The target is a bacterial HMA domain-containing protein: MSIKIKVNGMSCGHCKDRVEKGLAQLSGVKAVRVDLKAGTAEVEGDVTDDTLRTAIDDLGYTYGGHV

The starting nanobody, numbered sequentially rather than by an antibody scheme: QVQLVESGGGLVQAGGSLRLSCAASGRTAGVRRMGWFRQAQGKEREFVATIGWRSGITYYTNSVKGRFTISRDDATNTVYLQMNSLKPEDTAIYYCAARLPSGSVSYESESDYAYWGQGTQVTVSS

All structures and binding effects here are computed rather than measured.

What's the verdict on the nanobody mutations I57E, Y59D and G103T?

Prediction: Very unfavourable, with much weaker binding expected. In the starting design's CDR2, I57 nestles against the target's G22, L26, A55 and L59, while Y59 lies against target R18, G22 and L59. The variant has no reliable bound structure, plausibly because acids suit this largely nonpolar patch poorly. G103 in CDR3 has no stable contact to lose, but its part can't be separated.

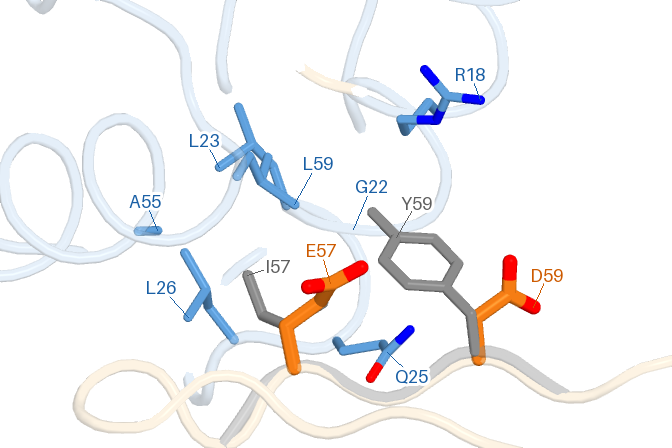
I57E and Y59D overlaid on the earlier pose near target R18, G22, L26 and L59, with old side chains gray, new ones orange and target residues blue. Dashes in these pictures mark polar contacts in a single prediction; the text counts only contacts that most of the models share.

Is I57T alone worth synthesizing for tighter binding?

Prediction: No, it probably binds far worse. Threonine keeps isoleucine's branched shape but is smaller and polar, and the nanobody no longer docks convincingly. The patch around target L26 and L59 seems to need fuller hydrocarbon cover.

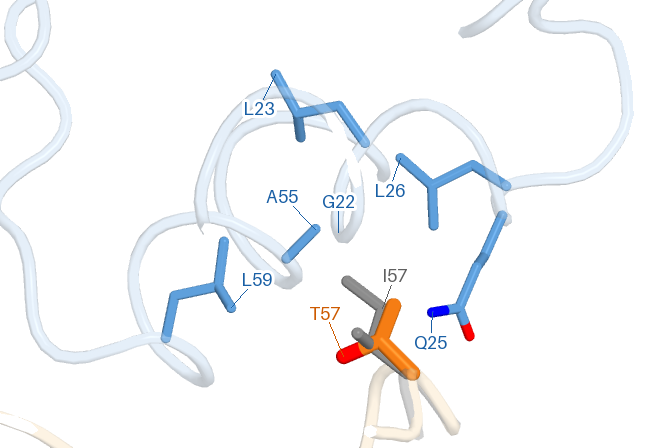
I57T among target G22, L26, A55 and L59.

Do S55I, S104T and V105L improve on the best design so far?

Prediction: No, a step backward. In CDR2, isoleucine 55 reaches target L26 and T54 but gives up serine's side-chain hydrogen bond to target D58. In CDR3, leucine 105 still meets target G60 and Y61 but loses the backbone hydrogen bond to target R18, while position 104 hardly engages either way. Binder I57 also slips off target L26, so several losses could contribute.

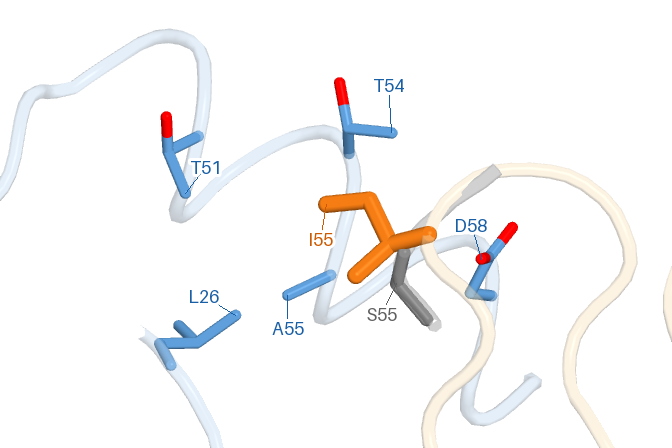
S55I beside target L26, T54, A55 and D58.

Is the combination I57L, T58A and E108Q affinity-enhancing, reducing or neutral?

Prediction: Strongly affinity-reducing, as modelled. The mutations reshape binder I57, remove the T58 hydroxyl that bonds to target Q25, and neutralise the CDR3 acid paired with target R18. No dependable complex emerges, and the blame can't be divided.

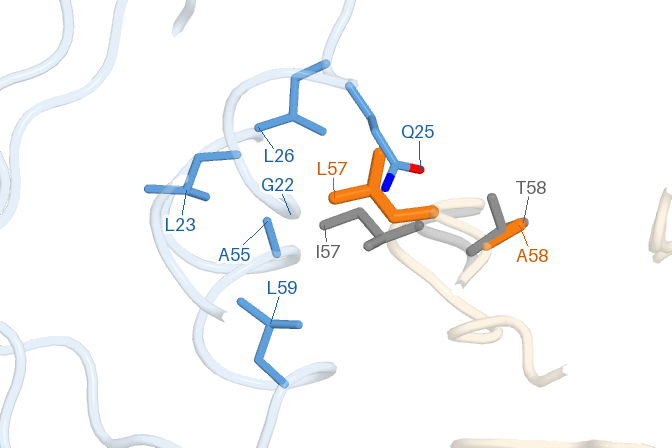
I57L and T58A overlaid on the earlier pose near target Q25, L26 and L59.

Is Y107D an upgrade?

Prediction: Yes, an upgrade. The CDR3 tyrosine rests against target R18, whereas aspartate forms a salt bridge with it. That attraction apparently outweighs having the binder's positive R33 and R99 near the same arginine. Y107D is carried forward.

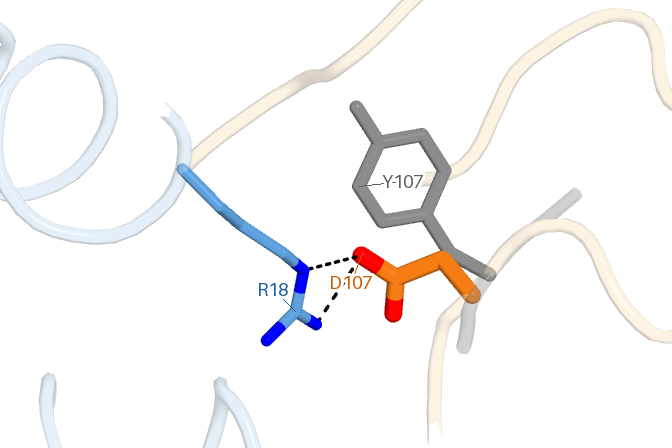
Y107D next to target R18.

What's the verdict on I57L by itself?

Prediction: Very unfavourable. Leucine matches isoleucine in size and greasiness, yet the fit against target G22, L26, A55 and L59 gives way to an uncertain placement. Only the branch point moves, which suggests that this site reads shape as well as hydrophobicity.

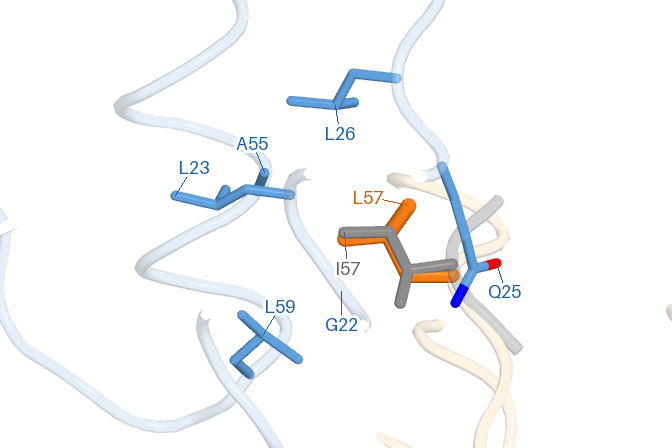
I57L among target G22, L26, A55 and L59.

Is a variant with R32H, G52N and R54H worth making?

Prediction: No, it is expected to bind far worse. In the best design so far, R54 in CDR2 forms salt bridges with target D57 and D58, which a mostly neutral histidine would struggle to replace. Binder R32 (CDR1) and G52 (CDR2) only graze that acidic patch. Lost charge is one possible cause, but the variant's structure is too uncertain to tell.

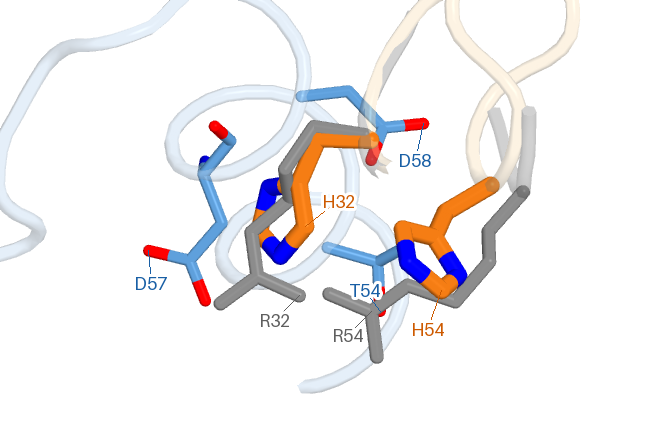
R54H and R32H overlaid on the earlier pose near target T54, D57 and D58.

Are I57R, D107Y and E108Y together an improvement?

Prediction: No, a long step backward. The variant puts a long, charged side chain at the nonpolar site and removes binder D107's salt bridge to target R18. Binder E108 has no steady contact at this stage. No credible binding mode remains, as with the earlier replacements of I57.

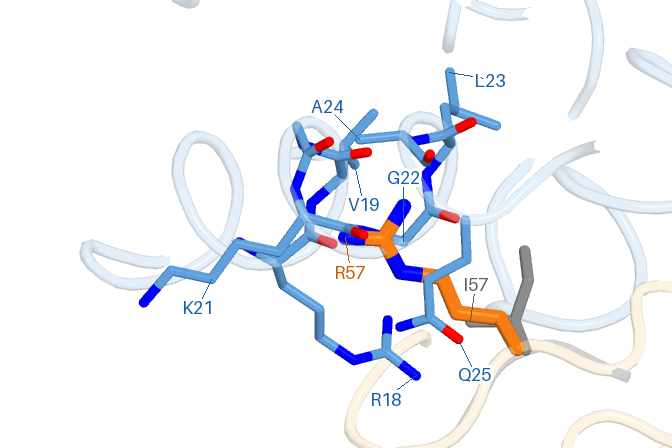
I57R overlaid on the earlier pose along target R18 through Q25.

How should S106N be categorised?

Prediction: Affinity-neutral, as computed. Neither serine nor asparagine at this CDR3 position holds a contact with the target, which likely explains the indifference. Serine stays.

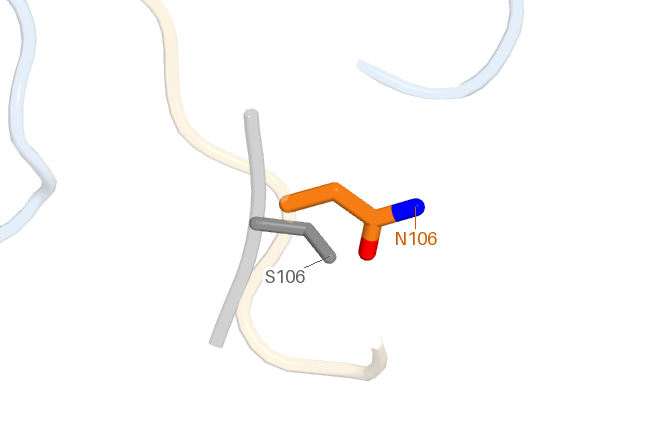
S106N, with no target residue near enough to draw.

Do R33K, R54A and D107Y make an upgrade?

Prediction: No, a steep downgrade. Alanine 54 keeps the backbone hydrogen bond to target D58 but loses the salt bridges to target D57 and D58. Tyrosine 107 merely leans on target R18, and lysine 33 in CDR1 only brushes the surface. Binder Y59 also loses packing. Undoing charge pairs in separate loops probably adds up, though no mutation is isolated here.

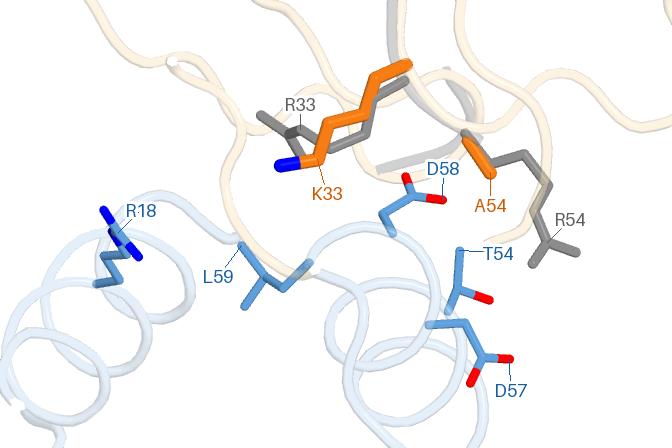
R54A and R33K near target R18, D57, D58 and L59.

What's the verdict on R32H, S55N and I57V?

Prediction: Very unfavourable, with much weaker modelled binding. Valine shortens the binder's snugly packed I57, asparagine replaces the serine bonded to target D58, and histidine alters a marginal contact. Without a trustworthy bound structure, their separate effects are unknown.

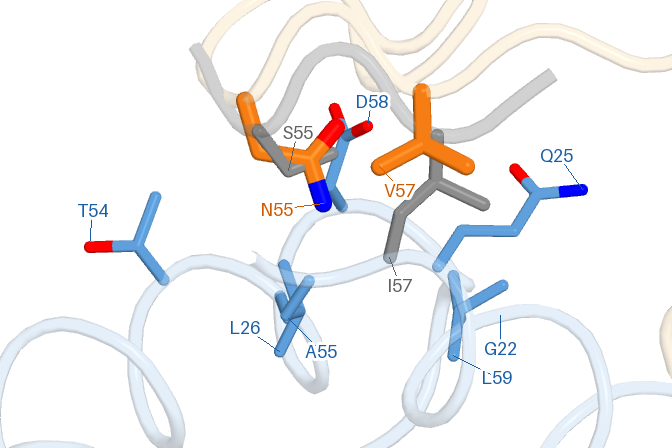
I57V and S55N near target L26, A55, D58 and L59.

Is the R32Y, S55G and I57M variant worth synthesizing?

Prediction: No, far weaker binding is expected. Glycine removes the hydroxyl that bonds to target D58, and flexible, unbranched methionine may not reproduce isoleucine's fit. The nanobody again finds no settled position, and the bulky tyrosine at its edge can't be ruled out as a cause.

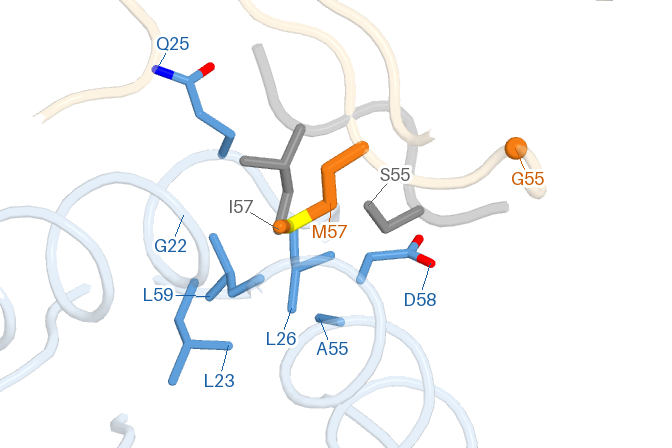
I57M and S55G near target G22, L26, A55 and D58.

Does S55L improve on the best design so far?

Prediction: No, a step backward. Leucine touches target T54 and A55 but cannot make serine's side-chain hydrogen bond to target D58. Binder W53 and G56 gain backbone bonds to that aspartate, but binder R54 loses its salt bridge to it, and I57 and Y59 each give up some contact. A bulky residue here seems to unsettle CDR2.

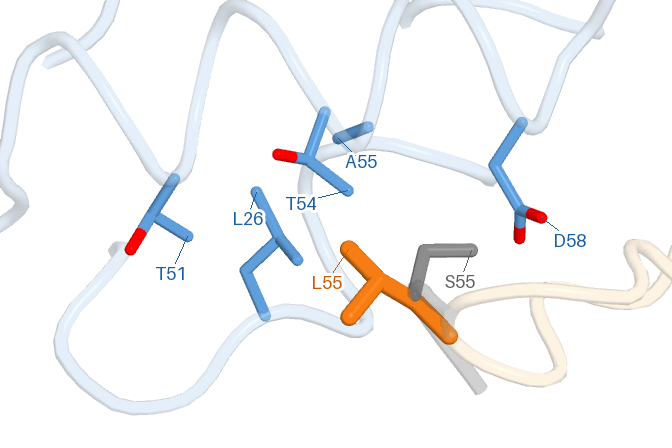
S55L beside target L26, T54, A55 and D58.

Does D107G enhance affinity, reduce it or leave it alone?

Prediction: It reduces computed affinity. Glycine has no side chain to pair with target R18, and a new backbone hydrogen bond from binder S106 to that arginine apparently doesn't compensate. Aspartate outperforms both glycine and tyrosine, pointing to charge as the useful feature.

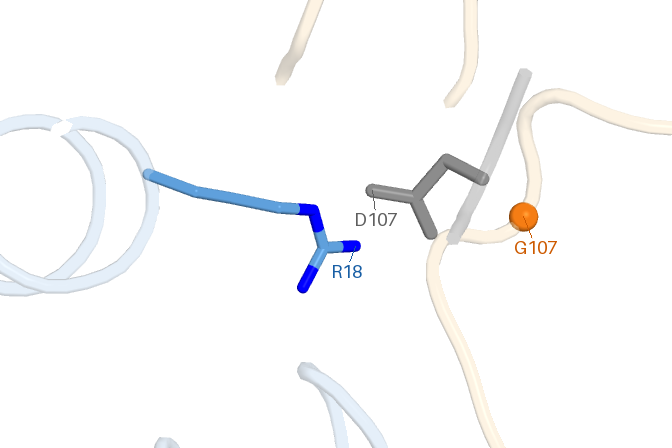
D107G next to target R18.

Is the combination R32P, R33M and T58S an upgrade?

Prediction: Yes, an upgrade. In CDR1, proline 32 settles against target D58, and methionine 33 covers target D58 and L59 while removing a positive charge near target R18. Serine 58 keeps only the backbone hydrogen bond to target Q25, and binder W53 gains a backbone bond to target D58. Better packing and less repulsion are plausible reasons, but no single mutation can claim the gain. All three are carried forward.

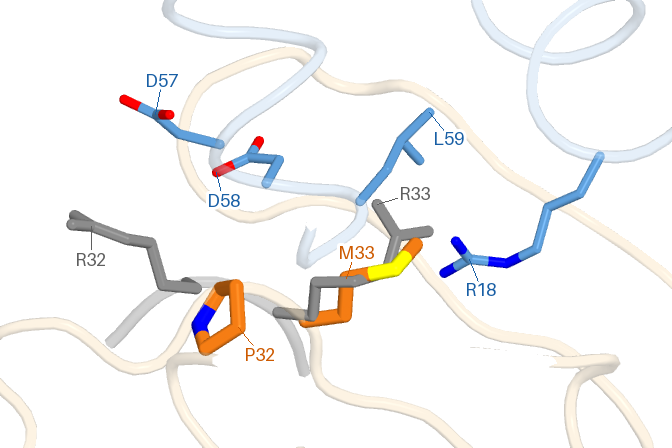
R33M and R32P near target R18, D57, D58 and L59.

What's the verdict on V105I?

Prediction: Neutral, with modelled binding about the same. Isoleucine keeps valine's contacts with the target's loop residues G60 and Y61 and also reaches target R18. The extra contact brings no clear benefit, so valine stays.

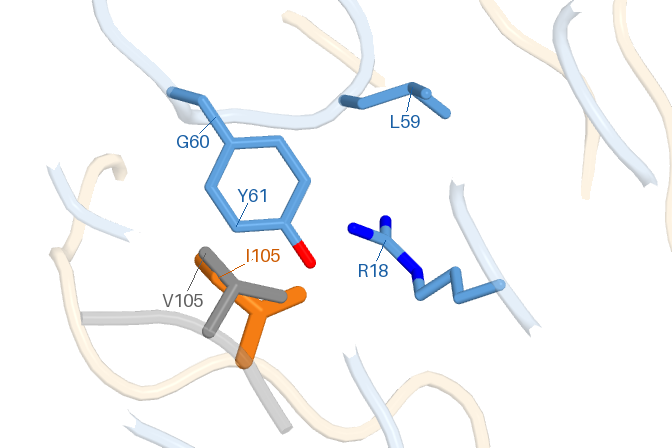
V105I beside target R18, G60 and Y61.

Is Y59D alone worth making?

Prediction: No, it probably binds far worse. Tyrosine hydrogen-bonds to the backbone of target R18 and spreads across target R18, G22 and L59. Aspartate trades all this for a salt bridge to target K21, which appears a poor substitute for a well-seated ring.

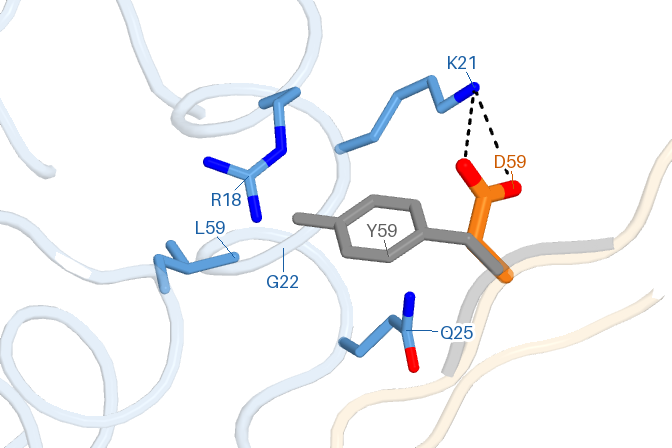
Y59D near target R18, K21, G22 and L59.

Is G56A an improvement?

Prediction: No, roughly equal. Glycine and alanine at this CDR2 position both just skim target Q25 and D58, so the added methyl seems tolerated but idle. Glycine stays.

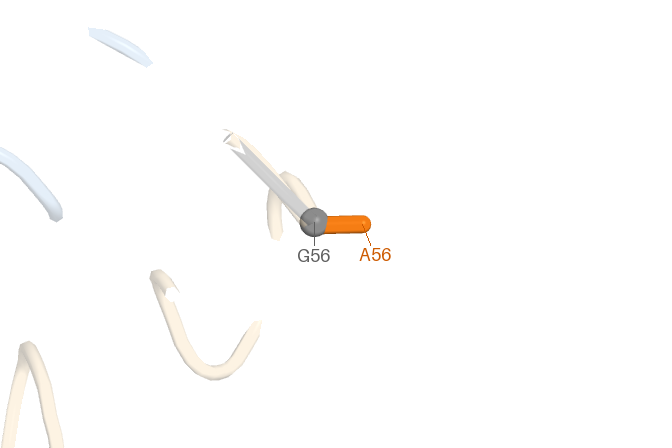
G56A, with no target residue close enough to show.

The best design overall carries R32P, R33M, T58S and Y107D, and is predicted to bind far better than the start, with a confidently modelled interface: QVQLVESGGGLVQAGGSLRLSCAASGRTAGVPMMGWFRQAQGKEREFVATIGWRSGISYYTNSVKGRFTISRDDATNTVYLQMNSLKPEDTAIYYCAARLPSGSVSDESESDYAYWGQGTQVTVSS

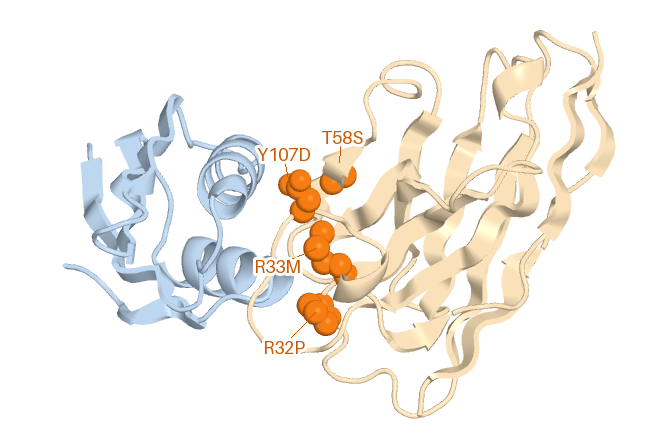
The final complex, with the target pale blue, the binder pale orange and the side chains that differ from the start as orange spheres.

So what does this target want? The predictions favour a CDR2 that fits closely against its helices. That means isoleucine at binder position 57 for the patch formed by target G22, L26, A55 and L59, tyrosine at binder 59 alongside it, and a small hydrogen-bonding serine at binder 55 facing target D58. In CDR3, valine or isoleucine at 105 covers target G60 and Y61.

Around that core, they favour complementary charges: binder R54 for target D58, and a CDR3 acid for target R18. The partner can shift, since in the final model binder E108 makes that salt bridge while D107 rests on target H14. Nonpolar P32 and M33 suit CDR1, at least together with T58S.

The changes to avoid are replacing binder I57, even with leucine, putting a bulky hydrophobe at 55, swapping the ring at 59 for an acid, and stripping away the charge pairs.